The target is the quinol monooxygenase YgiN from Microbacterium sp. SLBN-154.

Target sequence: MGEIHLAGELECATEEEAQVVRLLLPEHLRLTRAEVGCVSFEVVATDNPRIWSVEERFADQAVFESHQRRVASSEWGRATAGITRRYSVTGLAG

Starting binder sequence: MSEEVIRLIIKGILKFFEELKDLKEKSGKSEDELVEVFQDKAEKNLKKAGLKGLTKDEKKQYRKLAKVFIRNFKKNYDSDEIQQ

Structure prediction before any mutation:
């Protein structure tokens, strides 16, 4: 199977980090969901206003890697890079 | 701070992201020194957009936000963390 599943949490340490997430998340969702091979992409606020639940599915590893390259150069990627992420990923080769 | 001002601050910081990397590598400036350099640039950019500079409270918020980006720059430089 080639499908990639990522799940976890985005954990902001400060209100300033959370403000960045709230402002930039809508466009990030729109752009990611428009990517070829994005099966699903959910980043949803939790009861803790500084924590988002993350669940993502991509069609294969090549698609997943292409997504990561776009994110790294995007406004979202650059602005949120230092925010703590607690992710697990399945489906990668190996 | 208004949403418009926050957006302009974030975009301004992102515009200087590569300059921040170069400046830190070449000059050895402290975190506080880098914040002051980019605060001066942010004031100029706001005025070019037809806005007043930052209020006293907005300058305080800007410094907190700029430190977040400066700390994130260092983690990015030293980390292969998966981003989503």
């Amino acid at each position: 199977m080639g499908e990639i599943h990522l799940a976890g949490e985005l954990e902001c340490a400060t209100e300033e980090e959370a403000q960045v997430v709230r402002l930039l998340l809508p466009e990030h969702l729109r752009l990611t969901r428009a990517e070829v091979g994005c099966v699903s992409f959910e980043v949803v606020a939790t009861d803790n206003p500084r924590i988002w639940s993350v669940e993502e599915r991509f069609a294969d590893q090549a698609v997943f890697e292409s997504h990561q390259r776009r994110v790294a150069s995007s406004e979202w990627g650059r602005a949120t890079a230092g925010i703590t992420r607690r992710y697990s990923v399945t489906g990668l080769a190996g | 701070m208004s949403e418009e001002v926050i957006r302009l601050i974030i975009k301004g910081i992102l515009k200087f992201f590569e300059e921040l990397k170069d400046l830190k590598e070449k000059s050895g400036k402290s975190e506080d020194e880098l914040v002051e350099v980019f605060q001066d640039k942010a004031e100029k950019n706001l005025k070019k957009a037809g806005l007043k500079g930052l209020t006293k409270d907005e300058k305080k918020q800007y410094r907190k936000l700029a430190k977040v980006f400066i700390r994130n720059f260092k983690k990015n430089y030293d980390s292969d963390e998966i981003q989503q």

All structures and binding effects described here were inferred by computation, not observed in experiments.

The first mutant, V37I in the binder's second helix, was predicted to bind more weakly than the starting design, which remained the template. V37 had no persistent contact with the target, and the mutant could not be placed reliably, so the contacts left the loss unexplained.

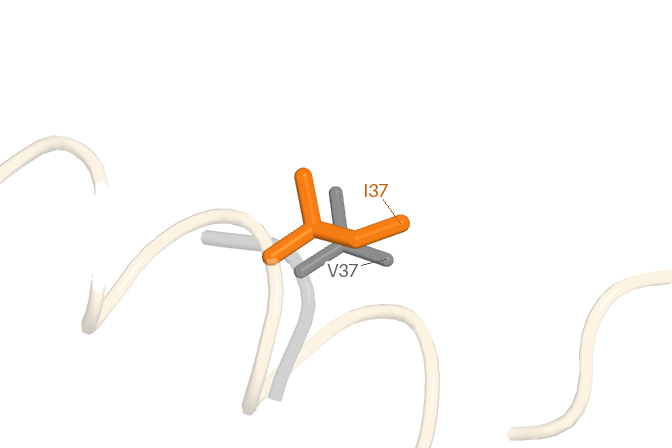
V37I laid onto the template's pose, with the old side chain gray and the new one orange; target residues, blue in these close-ups, are too distant to appear. Dashes in these pictures mark polar contacts in a single prediction; the text goes by what most predictions agree on, which may be fewer bonds.

With I82P, in the binder's C-terminal loop, predicted affinity fell. I82 had only grazed target Q68 and R85, and the mutant's position was uncertain. Proline restricts the backbone and lacks an amide hydrogen, either of which may have hindered the tail from settling on the target.

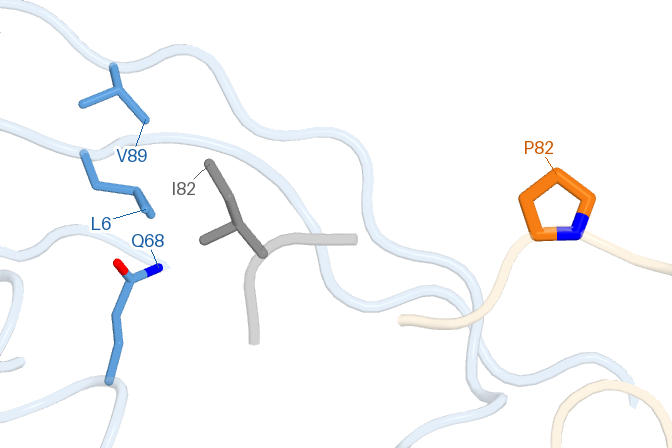
I82P laid onto the template's pose, with target L6, Q68 and V89.

The combination of L8K, F16I and Q84N came out ahead in the prediction and became the template. Binder positions 8 and 16, in the first helix, had no lasting target contact before or after. At the C-terminus, Q84 had packed against target L6, E56 and Y87 and hydrogen-bonded to H28 and H67. The shorter N84 bonded to both histidines through its backbone, still lay against Y87, and added hydrogen bonds to E56, R85 and Y87. Binder N76 also bonded to the backbone of target A81, and binder Q83 met target V71. A better fit of the amide among polar groups was plausible, but no replacement was tested alone to assign the credit.

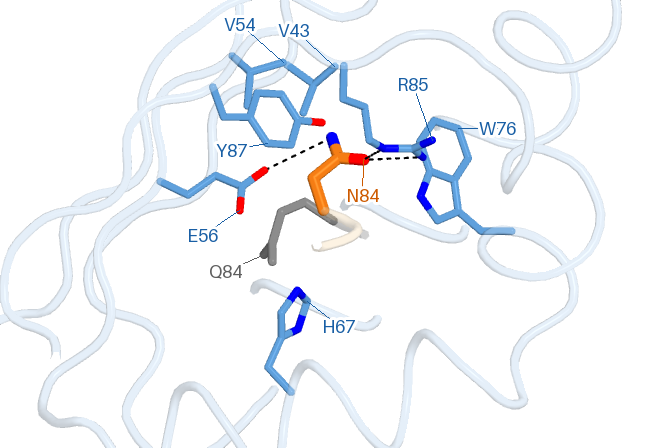
Q84N among target residues including E56, H67, R85 and Y87.

F69V, in the binder's third helix, was predicted to destabilize the complex. The phenyl ring had rested on target A79, whereas the valine mutant had no dependable binding arrangement. Covering a residue as small as alanine probably required the reach of the larger side chain.

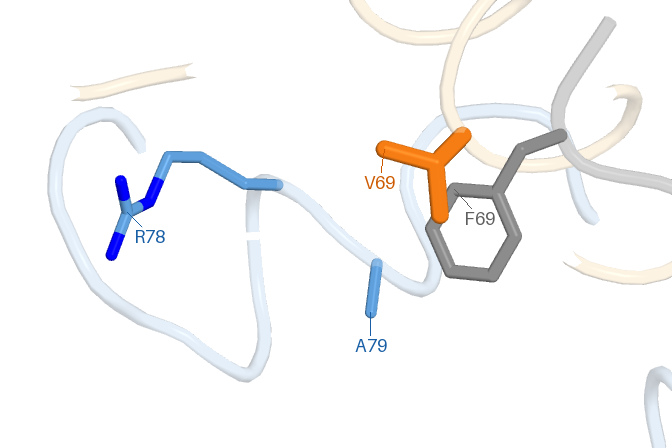
F69V beside target R78 and A79.

The modelled interface deteriorated with L65R, a turn earlier in that helix. L65 had packed against target E16, and although arginine might in principle pair with a glutamate, no trustworthy placement emerged. A long, charged side chain may have been hard to accommodate there.

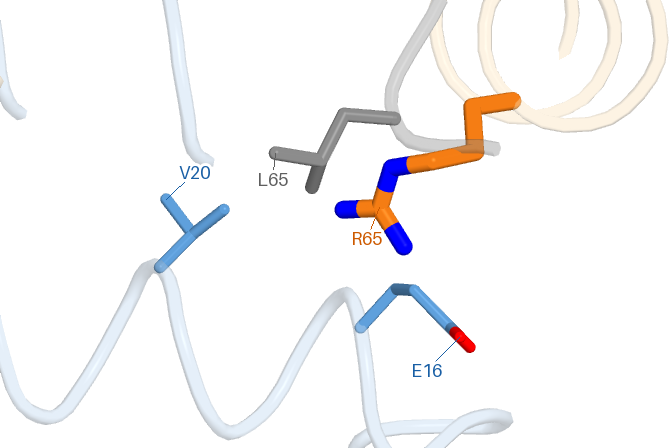
L65R laid onto the template's pose, with target E16 and V20.

R71N left predicted affinity essentially unchanged and was not retained. Binder R71, in the third helix, had formed a salt bridge with target E17, while asparagine made no sustained contact. A hydrogen bond from the backbone of binder Q83 to target Q68 also disappeared. The salt bridge apparently added little, as often happens when water competes for both charges.

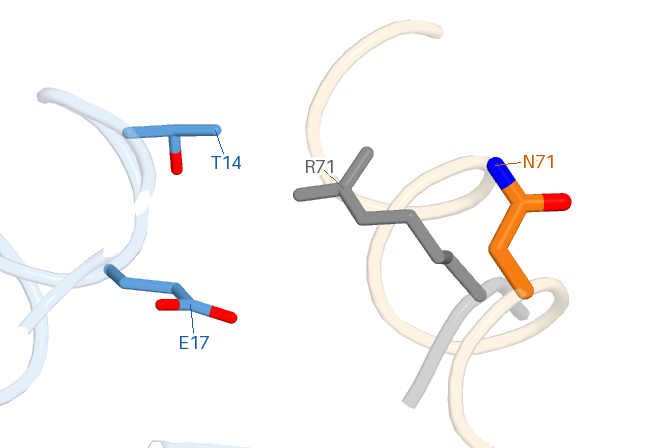
R71N near target T14 and E17.

At the next position, N72S was predicted to stabilize the complex greatly, and it entered the template. N72 had simply rested against target G82. Serine hydrogen-bonded to the backbone of target A79, A81 and G82 and packed against both alanines. Its small hydroxyl-bearing side chain probably suited the end of this target helix, where backbone groups lack their usual helical partners.

The surroundings shifted too. Binder F17 replaced L14 against target R78, binder Q61 bonded to target E16, and binder K75 came to lie on target A81. Binder K75 and N76 gave up their hydrogen bonds to the target backbone.

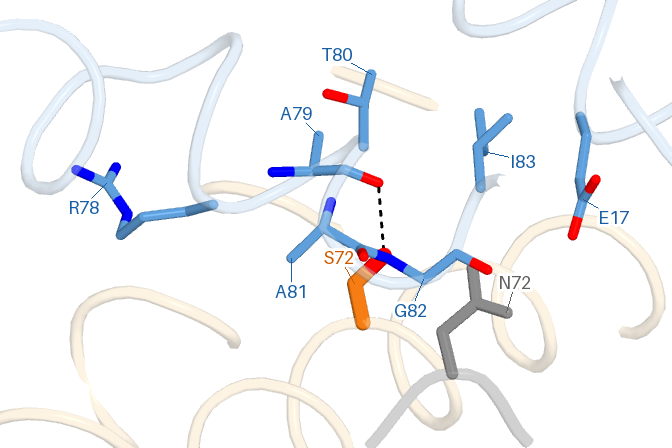
N72S beside target A79, T80, A81 and G82.

R7M, in the binder's first helix, finished about level in the prediction, so arginine stayed. Both side chains packed against target L23. Methionine also reached target L24, as did binder I10, but this wider hydrophobic contact brought no clear benefit. The charge at position 7 seemed dispensable.

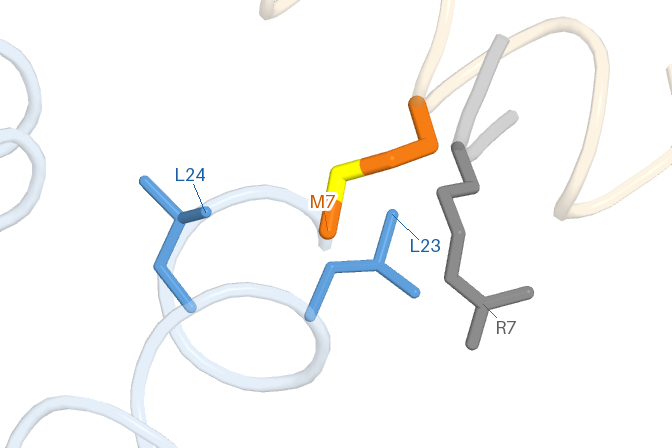
R7M with target L23 and L24.

The mutant combining I10A, L14K and L65M was predicted to bind far more weakly. In the template, binder I10 had covered target V20 and L23, L14 had lain against target E75, and L65 against target E16. The mutant could not be positioned with any certainty. Alanine removed hydrophobic bulk and lysine introduced a charge on the first helix's binding face, but the loss could not be traced to any single replacement.

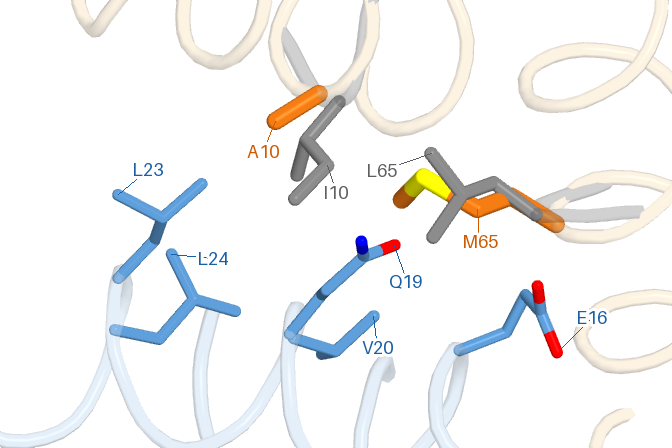
L65M and I10A laid onto the template's pose, with target E16, Q19, V20, L23 and L24.

Predicted affinity fell with K67E, in the binder's third helix. Neither residue engaged the target persistently, although the hydrogen bond from binder Q61 to target E16 was lost. Because this helix faced the acidic target residues E16 and E17, the charge reversal may have acted through longer-range repulsion.

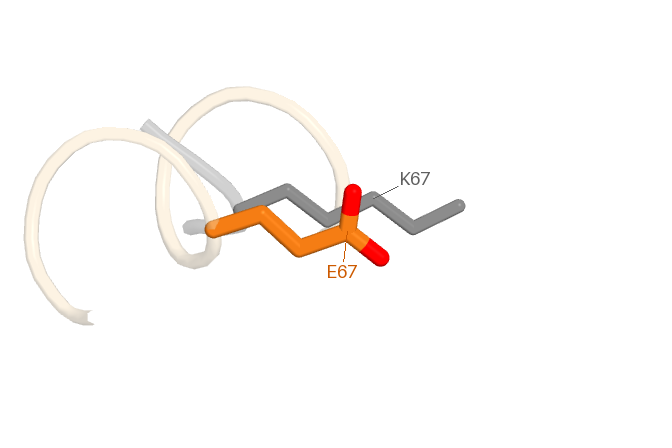
K67E, with no target residue near enough to be drawn.

I6A, in the binder's first helix, came out behind in the prediction. Isoleucine had packed against target Q19 and L23, which alanine only brushed, and binder Q61 lost its hydrogen bond to target Q19. A methyl group was presumably too small to cover this patch.

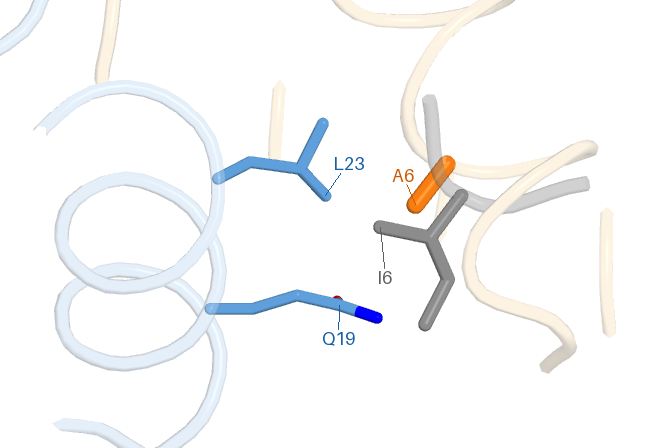
I6A facing target Q19 and L23.

L65H made no appreciable difference to predicted binding, and the template kept leucine. Histidine preserved the packing on target E16 and added packing and a hydrogen bond with target Q19. Binder I10, L14 and N76 gained contacts with target Q19, L24 and A72, respectively. Meanwhile binder Q61 lost its bond to target Q19, V68 left target E16, and S72 lost its bond to target A81. These exchanges seemed to cancel, and they showed that position 65 could accept a polar ring despite the result with arginine.

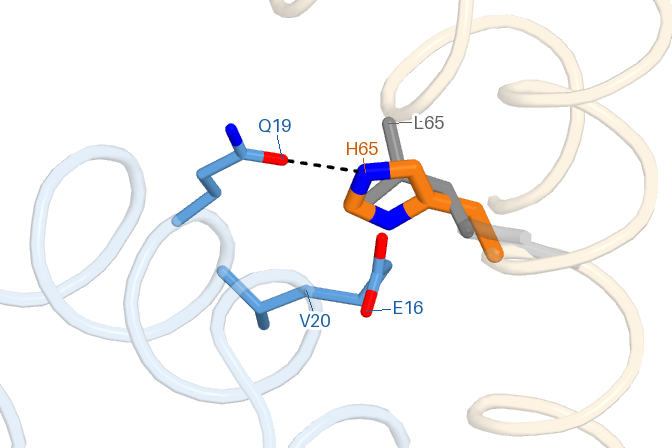
L65H with target E16, Q19 and V20.

The modelled interface deteriorated sharply with S72E. Serine had been bonded to the backbone of target A79, A81 and G82, and with glutamate no credible complex was obtained. A carboxylate is bulkier and cannot donate hydrogen bonds to backbone carbonyls, so it probably fitted in neither size nor chemistry.

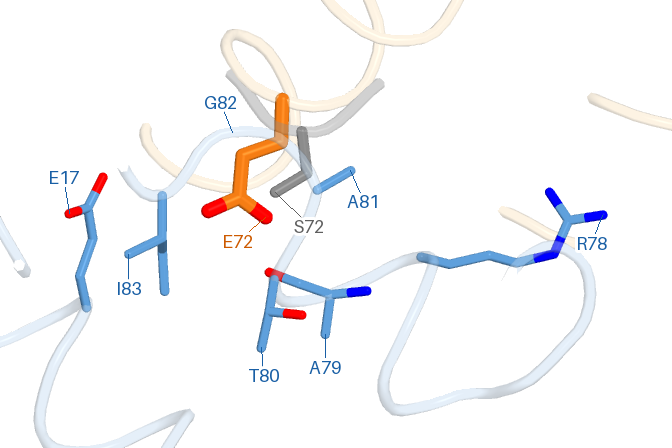
S72E near target E17, A79, A81 and G82.

R7I was predicted to destabilize the complex. Isoleucine packed against target L23 just as arginine had, and binder I82 gained a contact with target F64, so the contacts offered no explanation. Since methionine had been tolerated, the position may have preferred a long, flexible side chain to a β-branched one.

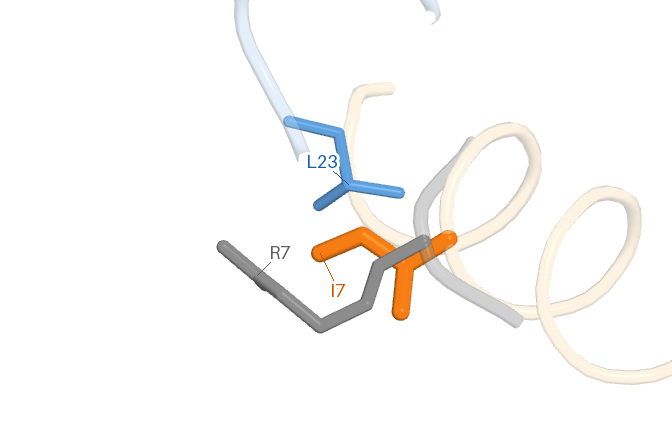
R7I against target L23.

S72M fell far behind in the prediction. Methionine packed against target E17, G82 and I83 but made none of serine's hydrogen bonds to the backbone. Binder I10 also came off target V20, V68 left target E17, and Q61 lost its bond to target Q19. The larger side chain may have pried the surfaces apart, consistent with asparagine and glutamate also trailing serine.

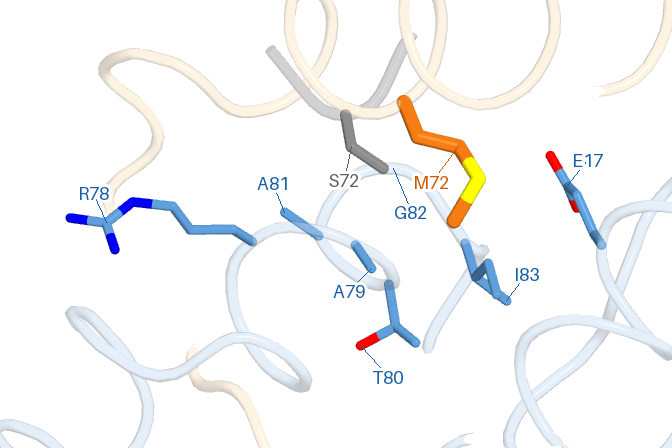
S72M with target E17, A79, A81, G82 and I83.

With A42T, in the binder's second helix, predicted affinity rose, and the mutant became the template. Neither alanine nor threonine made lasting contact with the target. However, binder I10 gained packing on target Q19 and binder F17 on target A79, suggesting an indirect adjustment of the first helix.

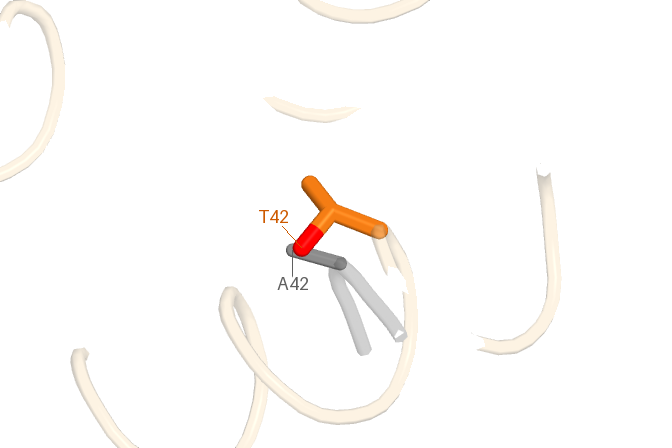
A42T, with no target residue close enough to be shown.

The best design overall carried L8K, F16I, A42T, N72S and Q84N. It was predicted to bind far more tightly than the starting design, and its interface was modelled with confidence.

Final binder sequence: MSEEVIRKIIKGILKIFEELKDLKEKSGKSEDELVEVFQDKTEKNLKKAGLKGLTKDEKKQYRKLAKVFIRSFKKNYDSDEIQN

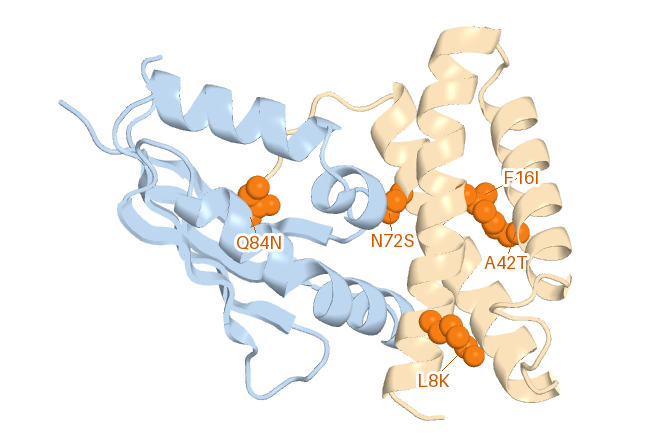
The final complex, with the target pale blue, the binder pale orange and the side chains that differ from the start as orange spheres.

Against this target, the predictions favor above all a small hydrogen-bonding side chain at binder position 72, where serine met the backbone of target A79, A81 and G82. They also favor substantial hydrophobic residues at binder positions 6 and 69, covering target Q19 and L23 on one side and V20 and A79 on the other. Binder I10 and L14 contributed packing, and N84 bonded to target H28, E56 and R85, though these were varied only in combinations. Leucine or histidine served at binder position 65 and arginine or methionine at 7, while the salt bridge from 71 appeared optional. Threonine was preferred to alanine at 42, away from the interface.

The predictions argue against larger side chains at binder position 72, small ones at 6 or 69, arginine at 65, glutamate at 67, proline at 82, and isoleucine at 7 or 37.